User: The target is a DUF5675 domain-containing protein from Pseudomonadota, possibly just one domain of it, and the binder is an antibody Fv.
Target sequence: MIKLLLETKTIPGVATFGQLFVNGRHFAYSLELEWVNNAKNISCIPAGTYDLRWHSSPKFGMVLALYNLNLGVTLNGNSQRTYVYFHAGNTTADTTGCILLGKSWNPNLWGLDDSDTAIKEFYRLVDNNPGVTLEIKRL
Starting VH and VL: VH: QVQLVQSGAEVKKPGASVKLSCKASGYDFTDYYMNWVRQAPGQGLEWIGRIDPENGVTSYAQKFQGRATLTADESTSTAYMELSSLRSEDTAVYFCARGEIFYYRGPLDYWGQGTLVTVSS VL: DIQMTQSPSSLSASVGDRVTITCRASQSIDKFLNWYQQKPGKAPKLLIYAADKLQSGVPSRFSGSGSGTDFTLTISSLQPEDFATYYCQQIYSRTFTFGQGTKVEIK

In silico complex, binder last:
């Protein structure tokens, strides 16, 4: 079973920047909002271990959603956070709390490059490895 | 123009194996899963499995696990399906069909013409 | 494997009729549901994907709806070329499954 680790650091007032590792090897760079107490639309989600579930998003089509009921992150219902995905986007203007992935940094934008490619590669990886979970570590 | 061209009809005896081919053209072979679907005479569609041609990773319907083997040859853009220990109820038309990898479990948007496999004693 | 149940198994209708075919999944499949049309001796043709999105080149009289476990294919005004067998397919799990089919026949 492959191991997925998203390891991040927050630059306050800017964003949360990270790396996604597969079996300890770099796979992609990540971008999220900063931590604001798991608040809807303005915060990244809590550290912990998440199930990855496929979901059909009206805006993005087929996406991977993060799920952990105990951390208040679900697809629907009565949790603090719902419909948190991995999806394409290069800057924090492209997210309200979802996780963006990219092939490289774009320091001029405080963001990512080649997000579409990174997301497609990640989705293909997860589809080929059933039952994999993701650990999120906030440094 | 996407095209999936399948091998010709086969007649087999019970207990034998059959290996069918599906040659793809008009698109990047490794960007799409290749699926196999069969249809017995007068019956509905039955999904057998799929393969990712880039890395050889497969998924099979539970009914075919252990009997069906999917392979792909990137150099010839050809997918193969082998079915072992044939029985009369395996008599069917066998289709290949591609599914977009970006959509991950994408709809089967292009189909081959089908190959009739007849299993009789 | 996720079971897909279509209803009805067959129906008779006249040109111009509104036709509704349903498909039920044994568990939630979100909107990961496709519809196919198949005429005798031919490969299936994709009509609807993602439950409600019309495939390119498919006439607008075809529409799909539903999410979760219950899905519907509708033909708003049946045409002579629509007499065929229709299949739903779930693609939520890695092991895809088809419904058993619905044959639409001339009355």
């Amino acid at each position: 079973m492959i191991k997925l680790l998203l390891e991040t650091k927050t630059i306050p007032g800017v964003a949360t920047f990270g790396q996604l590792f597969v079996n300890g090897r770099h796979f992609a760079y990540s971008l999220e909002l900063e931590w604001v107490n798991n608040a809807k639309n303005i915060s990244c989600i809590p550290a912990g271990t998440y199930d990855l579930r496929w979901h059909s998003s009206p805006k993005f089509g087929m996406v991977l959603a993060l799920y952990n009921l105990n951390l208040g992150v679900t697809l629907n219902g009565n949790s603090q956070r719902t419909y948190v995905y991995f999806h394409a986007g290069n800057t924090t203007a492209d997210t309200t709390g979802c996780i963006l992935l990219g092939k490289s940094w774009n320091p001029n934008l405080w963001g990512l490059d080649d997000s579409d490619t990174a997301i497609k590669e990640f989705y293909r990886l997860v589809d080929n490895n059933p039952g994999v979970t993701l650990e999120i570590k906030r440094l | 123009q996407v095209q999936l061209v399948q091998s010709g009809a086969e007649v087999k005896k019970p207990g034998a194996s059959v290996k069918l081919s599906c040659k793809a053209s008009g698109y990047d072979f490794t960007d799409y899963y290749m699926n196999w679907v069969r249809q017995a005479p007068g019956q509905g569609l039955e999904w057998i499995g799929r393969i990712d041609p880039e890395n050889g990773v497969t998924s099979y319907a539970q009914k075919f696990q252990g009997r069906a083997t999917l392979t792909a040859d990137e150099s010839t853009s050809t997918a193969y399906m082998e079915l072992s220990s044939l029985r009369s109820e395996d008599t069917a038309v066998y289709f290949c069909a591609r599914g977009e990898i970006f959509y991950y479990r994408g709809p089967l948007d292009y189909w081959g013409q089908g190959t009739l496999v007849t299993v009789s004693s | 494997d996720i079971q897909m149940t279509q209803s009805p198994s067959s129906l008779s209708a006249s040109v111009g009729d509104r036709v509704t075919i349903t498909c039920r999944a044994s568990q939630s499949i979100d909107k990961f549901l496709n519809w196919y049309q198949q005429k005798p001796g031919k490969a299936p043709k994709l009509l609807i994907y993602a439950a409600d999105k019309l495939q390119s080149g498919v006439p607008s009289r075809f529409s799909g709806s539903g999410s979760g476990t219950d899905f519907t294919l509708t033909i708003s005004s049946l045409q002579p070329e629509d007499f065929a067998t229709y299949y739903c397919q779930q693609i939520y799990s890695r092991t895809f499954t088809f419904g058993q089919g619905t044959k639409v026949e001339i009355k």
Where does the antibody sit, and how firmly is any of this known?

Advisor: H: marks the heavy chain, L: the light chain, and residues are counted straight along each chain. The modelled site combines a helical, charged face (K120, Y123, R124, D127, N128) with a strand patch (W54, H55, S56, M62) and the P130 loop. H:D52 and H:E54 form salt bridges with the target's R124, while H:R50 and H:R105 pair with its D127. H:Y33 also hydrogen-bonds to D127. H:F102 lies against K120, L:F32 covers W54, H55 and M62, and L:R94 reaches the backbone of D127 and packs against P130. All of this, poses and rankings alike, is computed; nobody has measured binding here.

User: Take H:E54→K first, in CDR-H2. What does reversing that charge do?

Advisor: It is a better predicted binder, so K54 enters the template. E54 packs against the target's R124 and forms a salt bridge with it. K54 still packs there, but now brings one positive charge near another. That should cost something, so the contacts don't explain the gain.

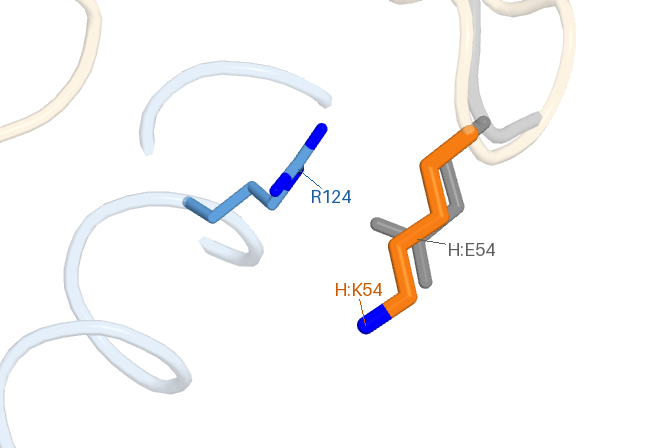
H:E54→K in CDR-H2, with the old side chain in gray, the new one in orange and the target's R124 in blue. Here and below, any dashes link polar atoms that lie close in one sampled model; the text counts only contacts that most of the models share.

User: Next, H:T30→D + H:D52→E + H:F102→L, spread over the three heavy-chain loops. D52→E even keeps the charge. How does this design do?

Advisor: It is predicted to weaken binding greatly, and the template stays as it was. There, T30 uses its backbone to hydrogen-bond to the target's R124, D52 forms a salt bridge with R124 and a hydrogen bond to N128, and F102 packs on K120 and R124. The new complex isn't placed with confidence, so its contacts can't be read. Leucine lacks phenylalanine's aromatic ring, which may matter beside those cationic side chains, but the three edits can't be separated.

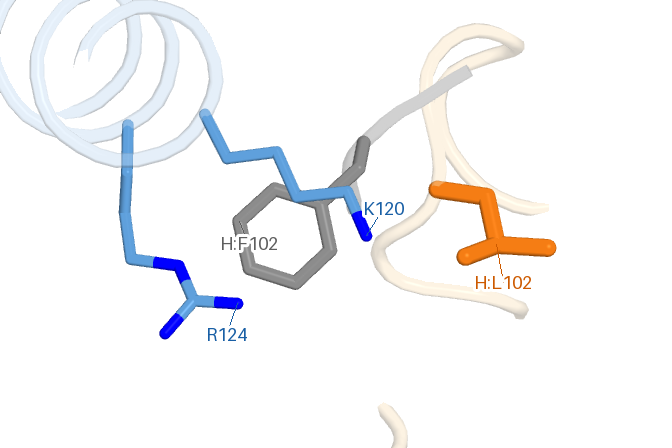
H:F102→L in CDR-H3, near the target's K120 and R124.

User: What about H:Y33→L + H:D52→S + L:F32→W, which touches CDR-H1, CDR-H2 and CDR-L1?

Advisor: The predicted effect is strongly negative, and none of the edits is kept. In the template, Y33 hydrogen-bonds to the target's D127, D52 holds R124 and N128, and L:F32 packs on W54, H55 and M62. Again the model offers no reliable placement. Leucine can't replace tyrosine's hydrogen bond and serine can't form a salt bridge, so lost polar pairing is a likely contributor. Whether tryptophan at L:32 is itself a problem stays open.

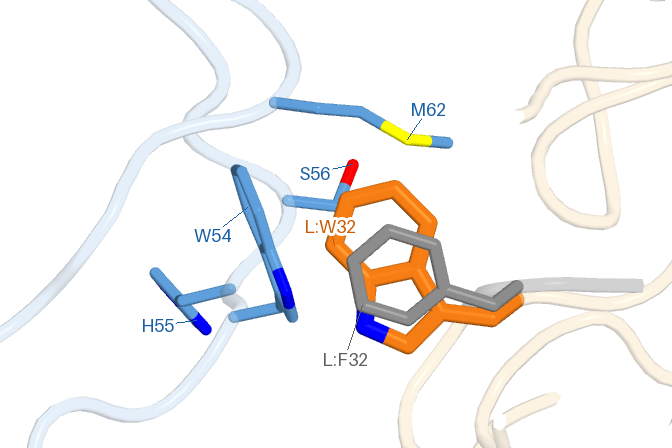
L:F32→W in CDR-L1, laid onto the earlier design's pose, with the target's W54, H55, S56 and M62.

User: Now H:N55→L + L:I91→F + L:F96→Y. One edit is in CDR-H2 and two are in CDR-L3. Does the template change?

Advisor: Yes: this design is predicted to strengthen binding, and all three edits are carried forward. N55 only grazes the target's N128, whereas L55 packs on R124. K54 is no longer flagged as crowding R124 with like charge. Neither light-chain position makes a steady target contact before or after. Leucine's larger nonpolar surface may help at H:55, though the light-chain edits could contribute too.

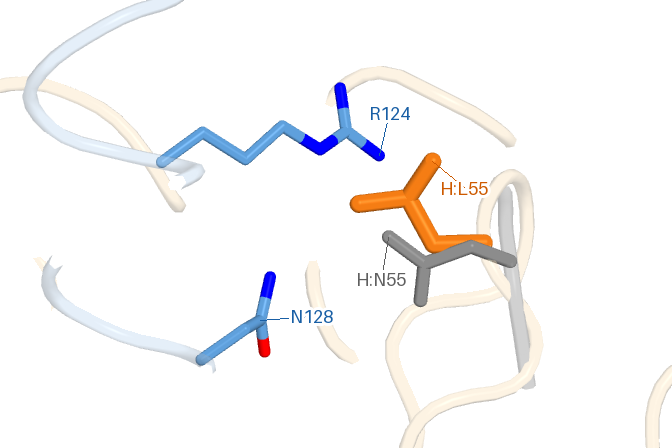
H:N55→L in CDR-H2, with the target's R124 and N128.

User: Then H:D52→Q + H:Y104→F + L:R94→G. Glutamine stays polar, and phenylalanine keeps the ring. Is that enough?

Advisor: Apparently not: this is a much poorer predicted binder, and the template stands. Before the edits, D52 bridges to the target's R124 and bonds to N128, Y104 lightly touches G61 and M62, and L:R94 hydrogen-bonds to the backbone of D127 while packing on P130. Afterwards there is no trustworthy pose to compare. Glutamine has no charge and glycine has no side chain, so two anchors are probably lost, but their shares can't be told apart.

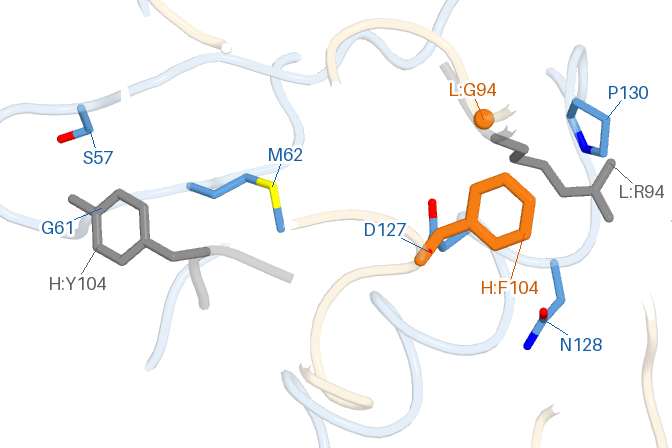
H:Y104→F and L:R94→G, laid onto the earlier design's pose, with the target's S57, G61, M62, D127, N128 and P130.

User: Consider H:K54→Y + H:L55→N + L:F32→L. What happens to CDR-H2 and the light-chain patch?

Advisor: The design is predicted to be very harmful, so the template keeps K54, L55 and L:F32. Those heavy-chain residues both pack on the target's R124, and L:F32 packs on W54, H55, S56 and M62. The variant's arrangement is too uncertain to read. Asparagine gives up leucine's nonpolar surface, a possible part of the loss, but nothing here singles out one edit.

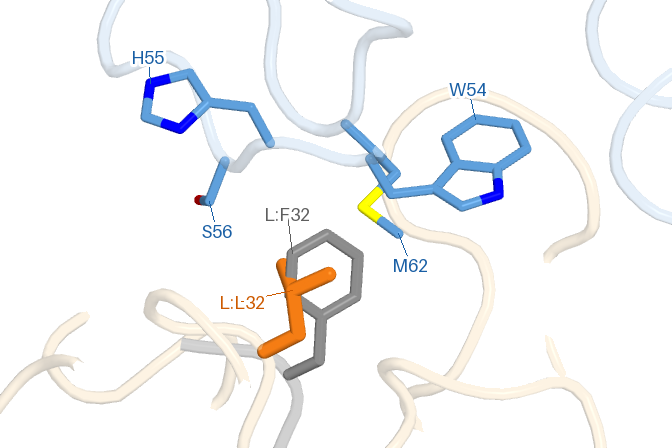
L:F32→L in CDR-L1, facing the target's W54, H55, S56 and M62.

User: L:F32→L comes up again, now with H:I101→T + H:P107→A in CDR-H3. What does the new company do?

Advisor: This one is predicted to be helpful, and T101, A107 and L:L32 join the template. I101 packs on the target's R124; T101 only brushes K120, Y123 and R124. L:L32 keeps its packing on W54 and M62 but gives up H55 and S56. Position 107 has no steady contact either way. Elsewhere, H:F102 gains I119 and Y123, and H:Y103 gains a backbone-to-backbone hydrogen bond with M62, while H:L55 loses R124 and L:D30 loses the backbone of S56. The CDR-H3 gains may outweigh the losses. At the least, leucine at L:32 is compatible with a better design.

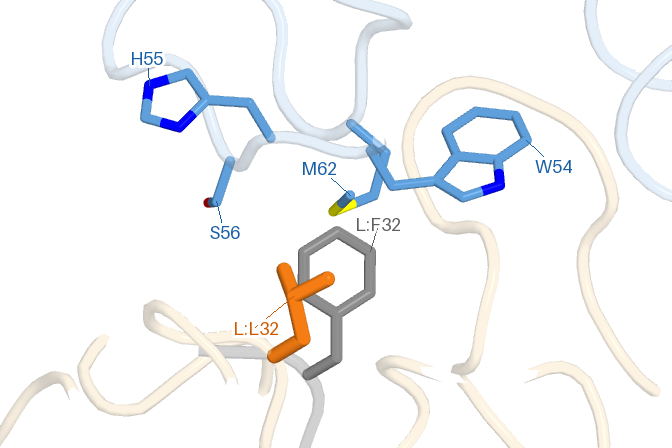
L:F32→L in CDR-L1, with the target's W54, H55, S56 and M62.

User: A single edit next: L:Y92→E in CDR-L3. Does an acid there matter?

Advisor: It is predicted to be harmless, with binding about the same, and the template keeps Y92. Y92 has no steady target contact, and E92 comes only into light touch with the target's W54. L:R94 loses its hydrogen bond to the backbone of D127, yet the ranking hardly moves. The likeliest reading is that this side chain sits at the margin of the interface.

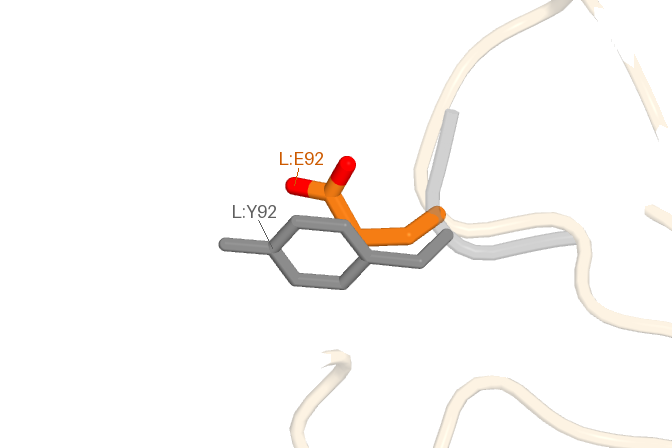
L:Y92→E in CDR-L3, where no target residue is close enough to be drawn.

User: How about H:D28→T + H:K54→Y + L:F91→G, in CDR-H1, CDR-H2 and CDR-L3?

Advisor: The design is a far poorer predicted binder, and the template is unchanged. This time the new contacts can be read. Y54 packs on the target's R124, which K54 only grazes, and position 28 touches nothing steadily in either version. L:F91 packs on M62, but G91 has no side chain to do so. H:R105 also leaves M62, and L:L32 leaves W54. There are gains too: H:R50 bonds to N128, and H:Y103 and H:Y104 pack on G61. Thinner nonpolar cover over W54 and M62 may explain the drop.

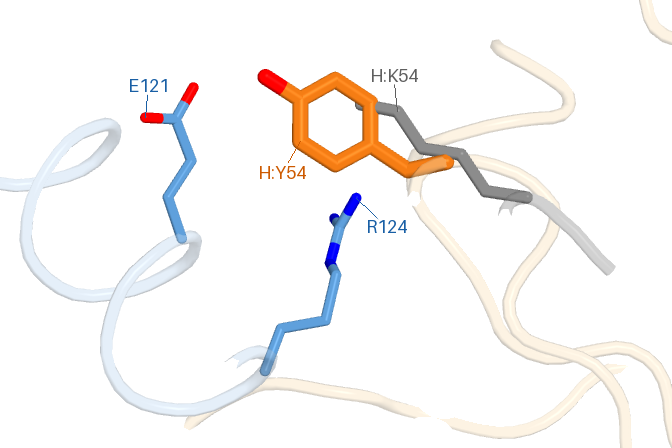
H:K54→Y in CDR-H2, with the target's E121 and R124.

User: Try H:D52→Y + H:F102→I + L:K31→Y. Can bulk stand in for charge at H:52?

Advisor: Nothing here suggests so: the predicted effect is strongly negative, and the edits are dropped. In the template, D52 pairs with the target's R124 and N128, F102 packs on I119, K120 and Y123, and L:K31 lightly touches S56. The altered complex has no dependable pose. Tyrosine can't restore aspartate's salt bridge, a plausible cause, but the exchange of an aromatic ring for isoleucine at H:102 is tangled up with it.

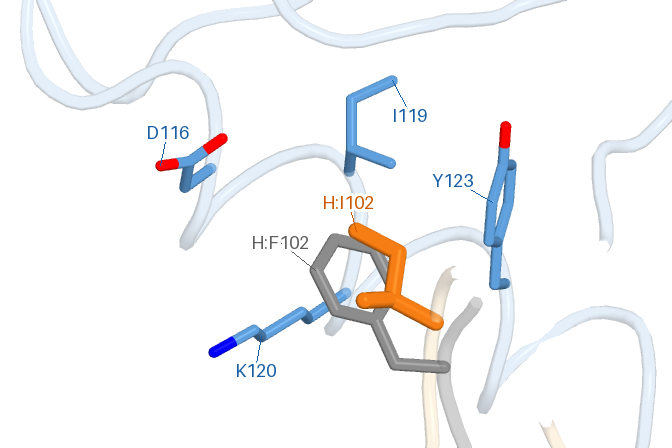
H:F102→I in CDR-H3, with the target's D116, I119, K120 and Y123.

User: And H:D31→R + H:Y33→F + H:D52→S? Phenylalanine is a close mimic of tyrosine.

Advisor: Even so, this design is predicted to weaken binding greatly, and the template holds. D31 sits lightly against the target's K120 and R124, Y33 hydrogen-bonds to D127 and packs on it, and D52 holds R124 and N128. No confident arrangement replaces them. Two acids disappear beside a basic part of the target, and one becomes a base, so charge repulsion is a reasonable suspect. Phenylalanine also lacks the hydroxyl needed for tyrosine's bond.

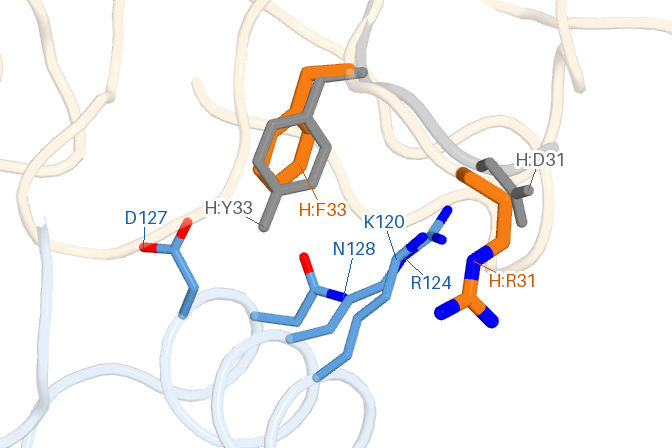
H:Y33→F and H:D31→R in CDR-H1, laid onto the earlier design's pose, with the target's K120, R124, D127 and N128.

User: What follows from H:T101→A + H:R105→Q + L:R94→K? The last one keeps its positive charge.

Advisor: A much poorer predicted binder follows, and the template is kept. R105 packs on the target's W54, M62 and D127 and forms a salt bridge with D127; Q105 retains only the packing on D127. L:K94 does form a salt bridge with D127 and still packs on P130, but loses the hydrogen bond to D127's backbone. A101 merely brushes R124. Some packing appears elsewhere, from H:K54 on R124, for instance, while H:F102 leaves I119 and Y123. Neutral glutamine's inability to form R105's salt bridge is the clearest likely cost, though not an isolated one.

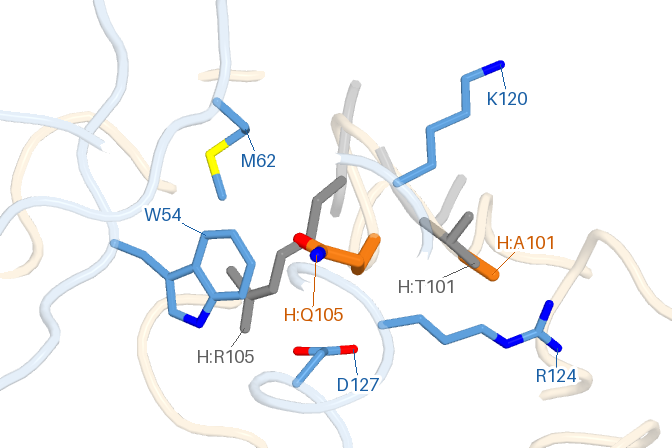
H:R105→Q and H:T101→A in CDR-H3, with the target's W54, M62, K120, R124 and D127.

User: Next is H:Y33→A + H:D52→Q + H:Y103→K, with Y103 near the middle of CDR-H3. What is the outcome?

Advisor: It is predicted to be very harmful, and no edit is carried forward. Y33 and D52 serve the target's D127, R124 and N128 as before. Y103 packs on F60 and Y123, hydrogen-bonds to the backbone of A88, and shares a backbone-to-backbone bond with M62. The new pose is too unsure to interpret. Alanine and lysine both lack tyrosine's aromatic ring, so lost packing probably contributes alongside the lost charge at H:52.

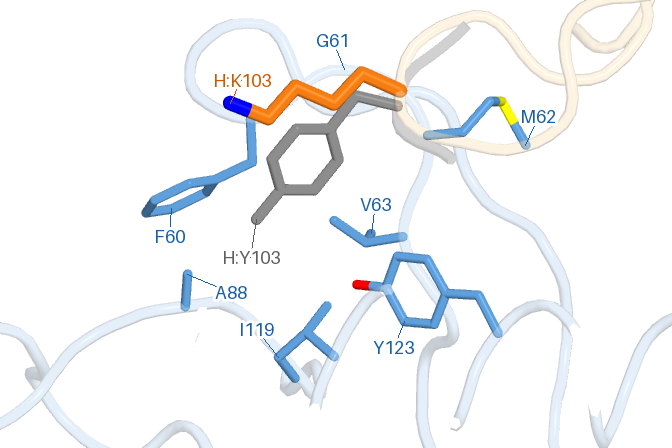
H:Y103→K in CDR-H3, with the target's F60, G61, M62, V63, A88, I119 and Y123.

User: Then H:T101→I + L:Y92→E + L:T95→V. This restores the starting residue at H:101 and revisits L:92. Where does it land?

Advisor: It is a better predicted binder, and all three edits enter the template. I101 packs on the target's R124, which T101 only brushes, and H:K54 and H:L55 pack there too, despite K54's like charge. L:E92 lightly touches W54, while L:95 makes no steady contact before or after. In exchange, H:F102 leaves I119 and Y123, and H:Y103 leaves F60. Fuller nonpolar cover on R124 may be the reason, but the edits arrive together.

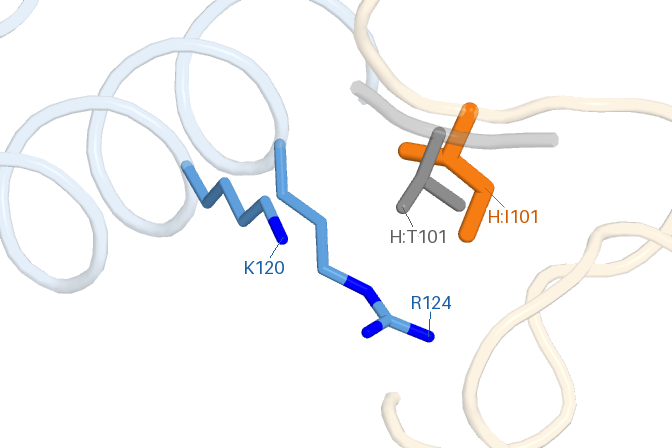
H:T101→I in CDR-H3, with the target's K120 and R124.

User: Which design is best overall, and how does it compare with the start?

Advisor: The last one. It is predicted to bind far better than the start, and its interface is modelled with confidence. It differs by H:E54→K + H:N55→L + H:P107→A + L:F32→L + L:I91→F + L:Y92→E + L:T95→V + L:F96→Y.
Final VH and VL: VH: QVQLVQSGAEVKKPGASVKLSCKASGYDFTDYYMNWVRQAPGQGLEWIGRIDPKLGVTSYAQKFQGRATLTADESTSTAYMELSSLRSEDTAVYFCARGEIFYYRGALDYWGQGTLVTVSS VL: DIQMTQSPSSLSASVGDRVTITCRASQSIDKLLNWYQQKPGKAPKLLIYAADKLQSGVPSRFSGSGSGTDFTLTISSLQPEDFATYYCQQFESRVYTFGQGTKVEIK

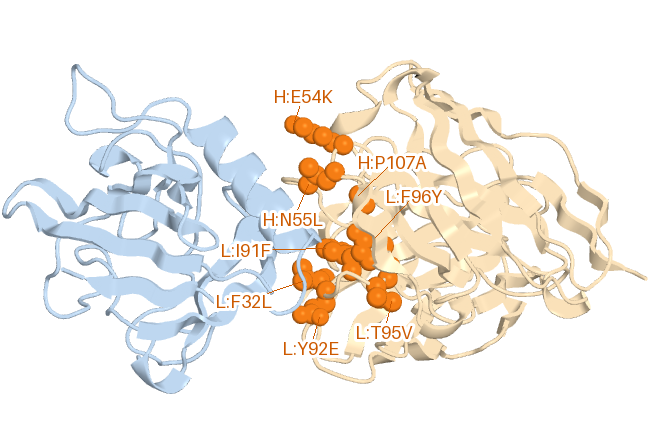
The whole final complex, with the target in pale blue, the binder in pale orange, and the side chains that differ from the start as orange spheres.

User: So what does this target want from a binder?

Advisor: The predictions favor keeping the charged core. H:D52 faces the target's R124 and N128, and every design that replaces it, even with glutamate, fares far worse, though never as a lone edit. H:R50 and H:R105 answer D127 with positive charge, and neutral glutamine at 105 appears only in a far weaker design. H:Y33 looks best left as tyrosine, since leucine, phenylalanine and alanine all appear in poor company.

Around that core, the predictions favor nonpolar and aromatic cover. Aromatic residues at H:102 and H:103 suit the K120 and Y123 side, and L:F91 suits M62. L:32 accepts leucine over W54 and M62. Over R124, leucine at H:55 belongs to a winning combination, while H:101 tolerates isoleucine or threonine. Lysine at H:54 is the one heavy-chain gain shown alone, though its contacts don't say why; tyrosine there occurs only in failing combinations. At L:94, arginine is the safer choice over glycine or lysine, while L:92 has room to vary.

What to avoid, then, is removing acids near R124, bases near D127, or the nonpolar cover over W54 and M62. Most of these edits were grouped, so the individual blame remains provisional.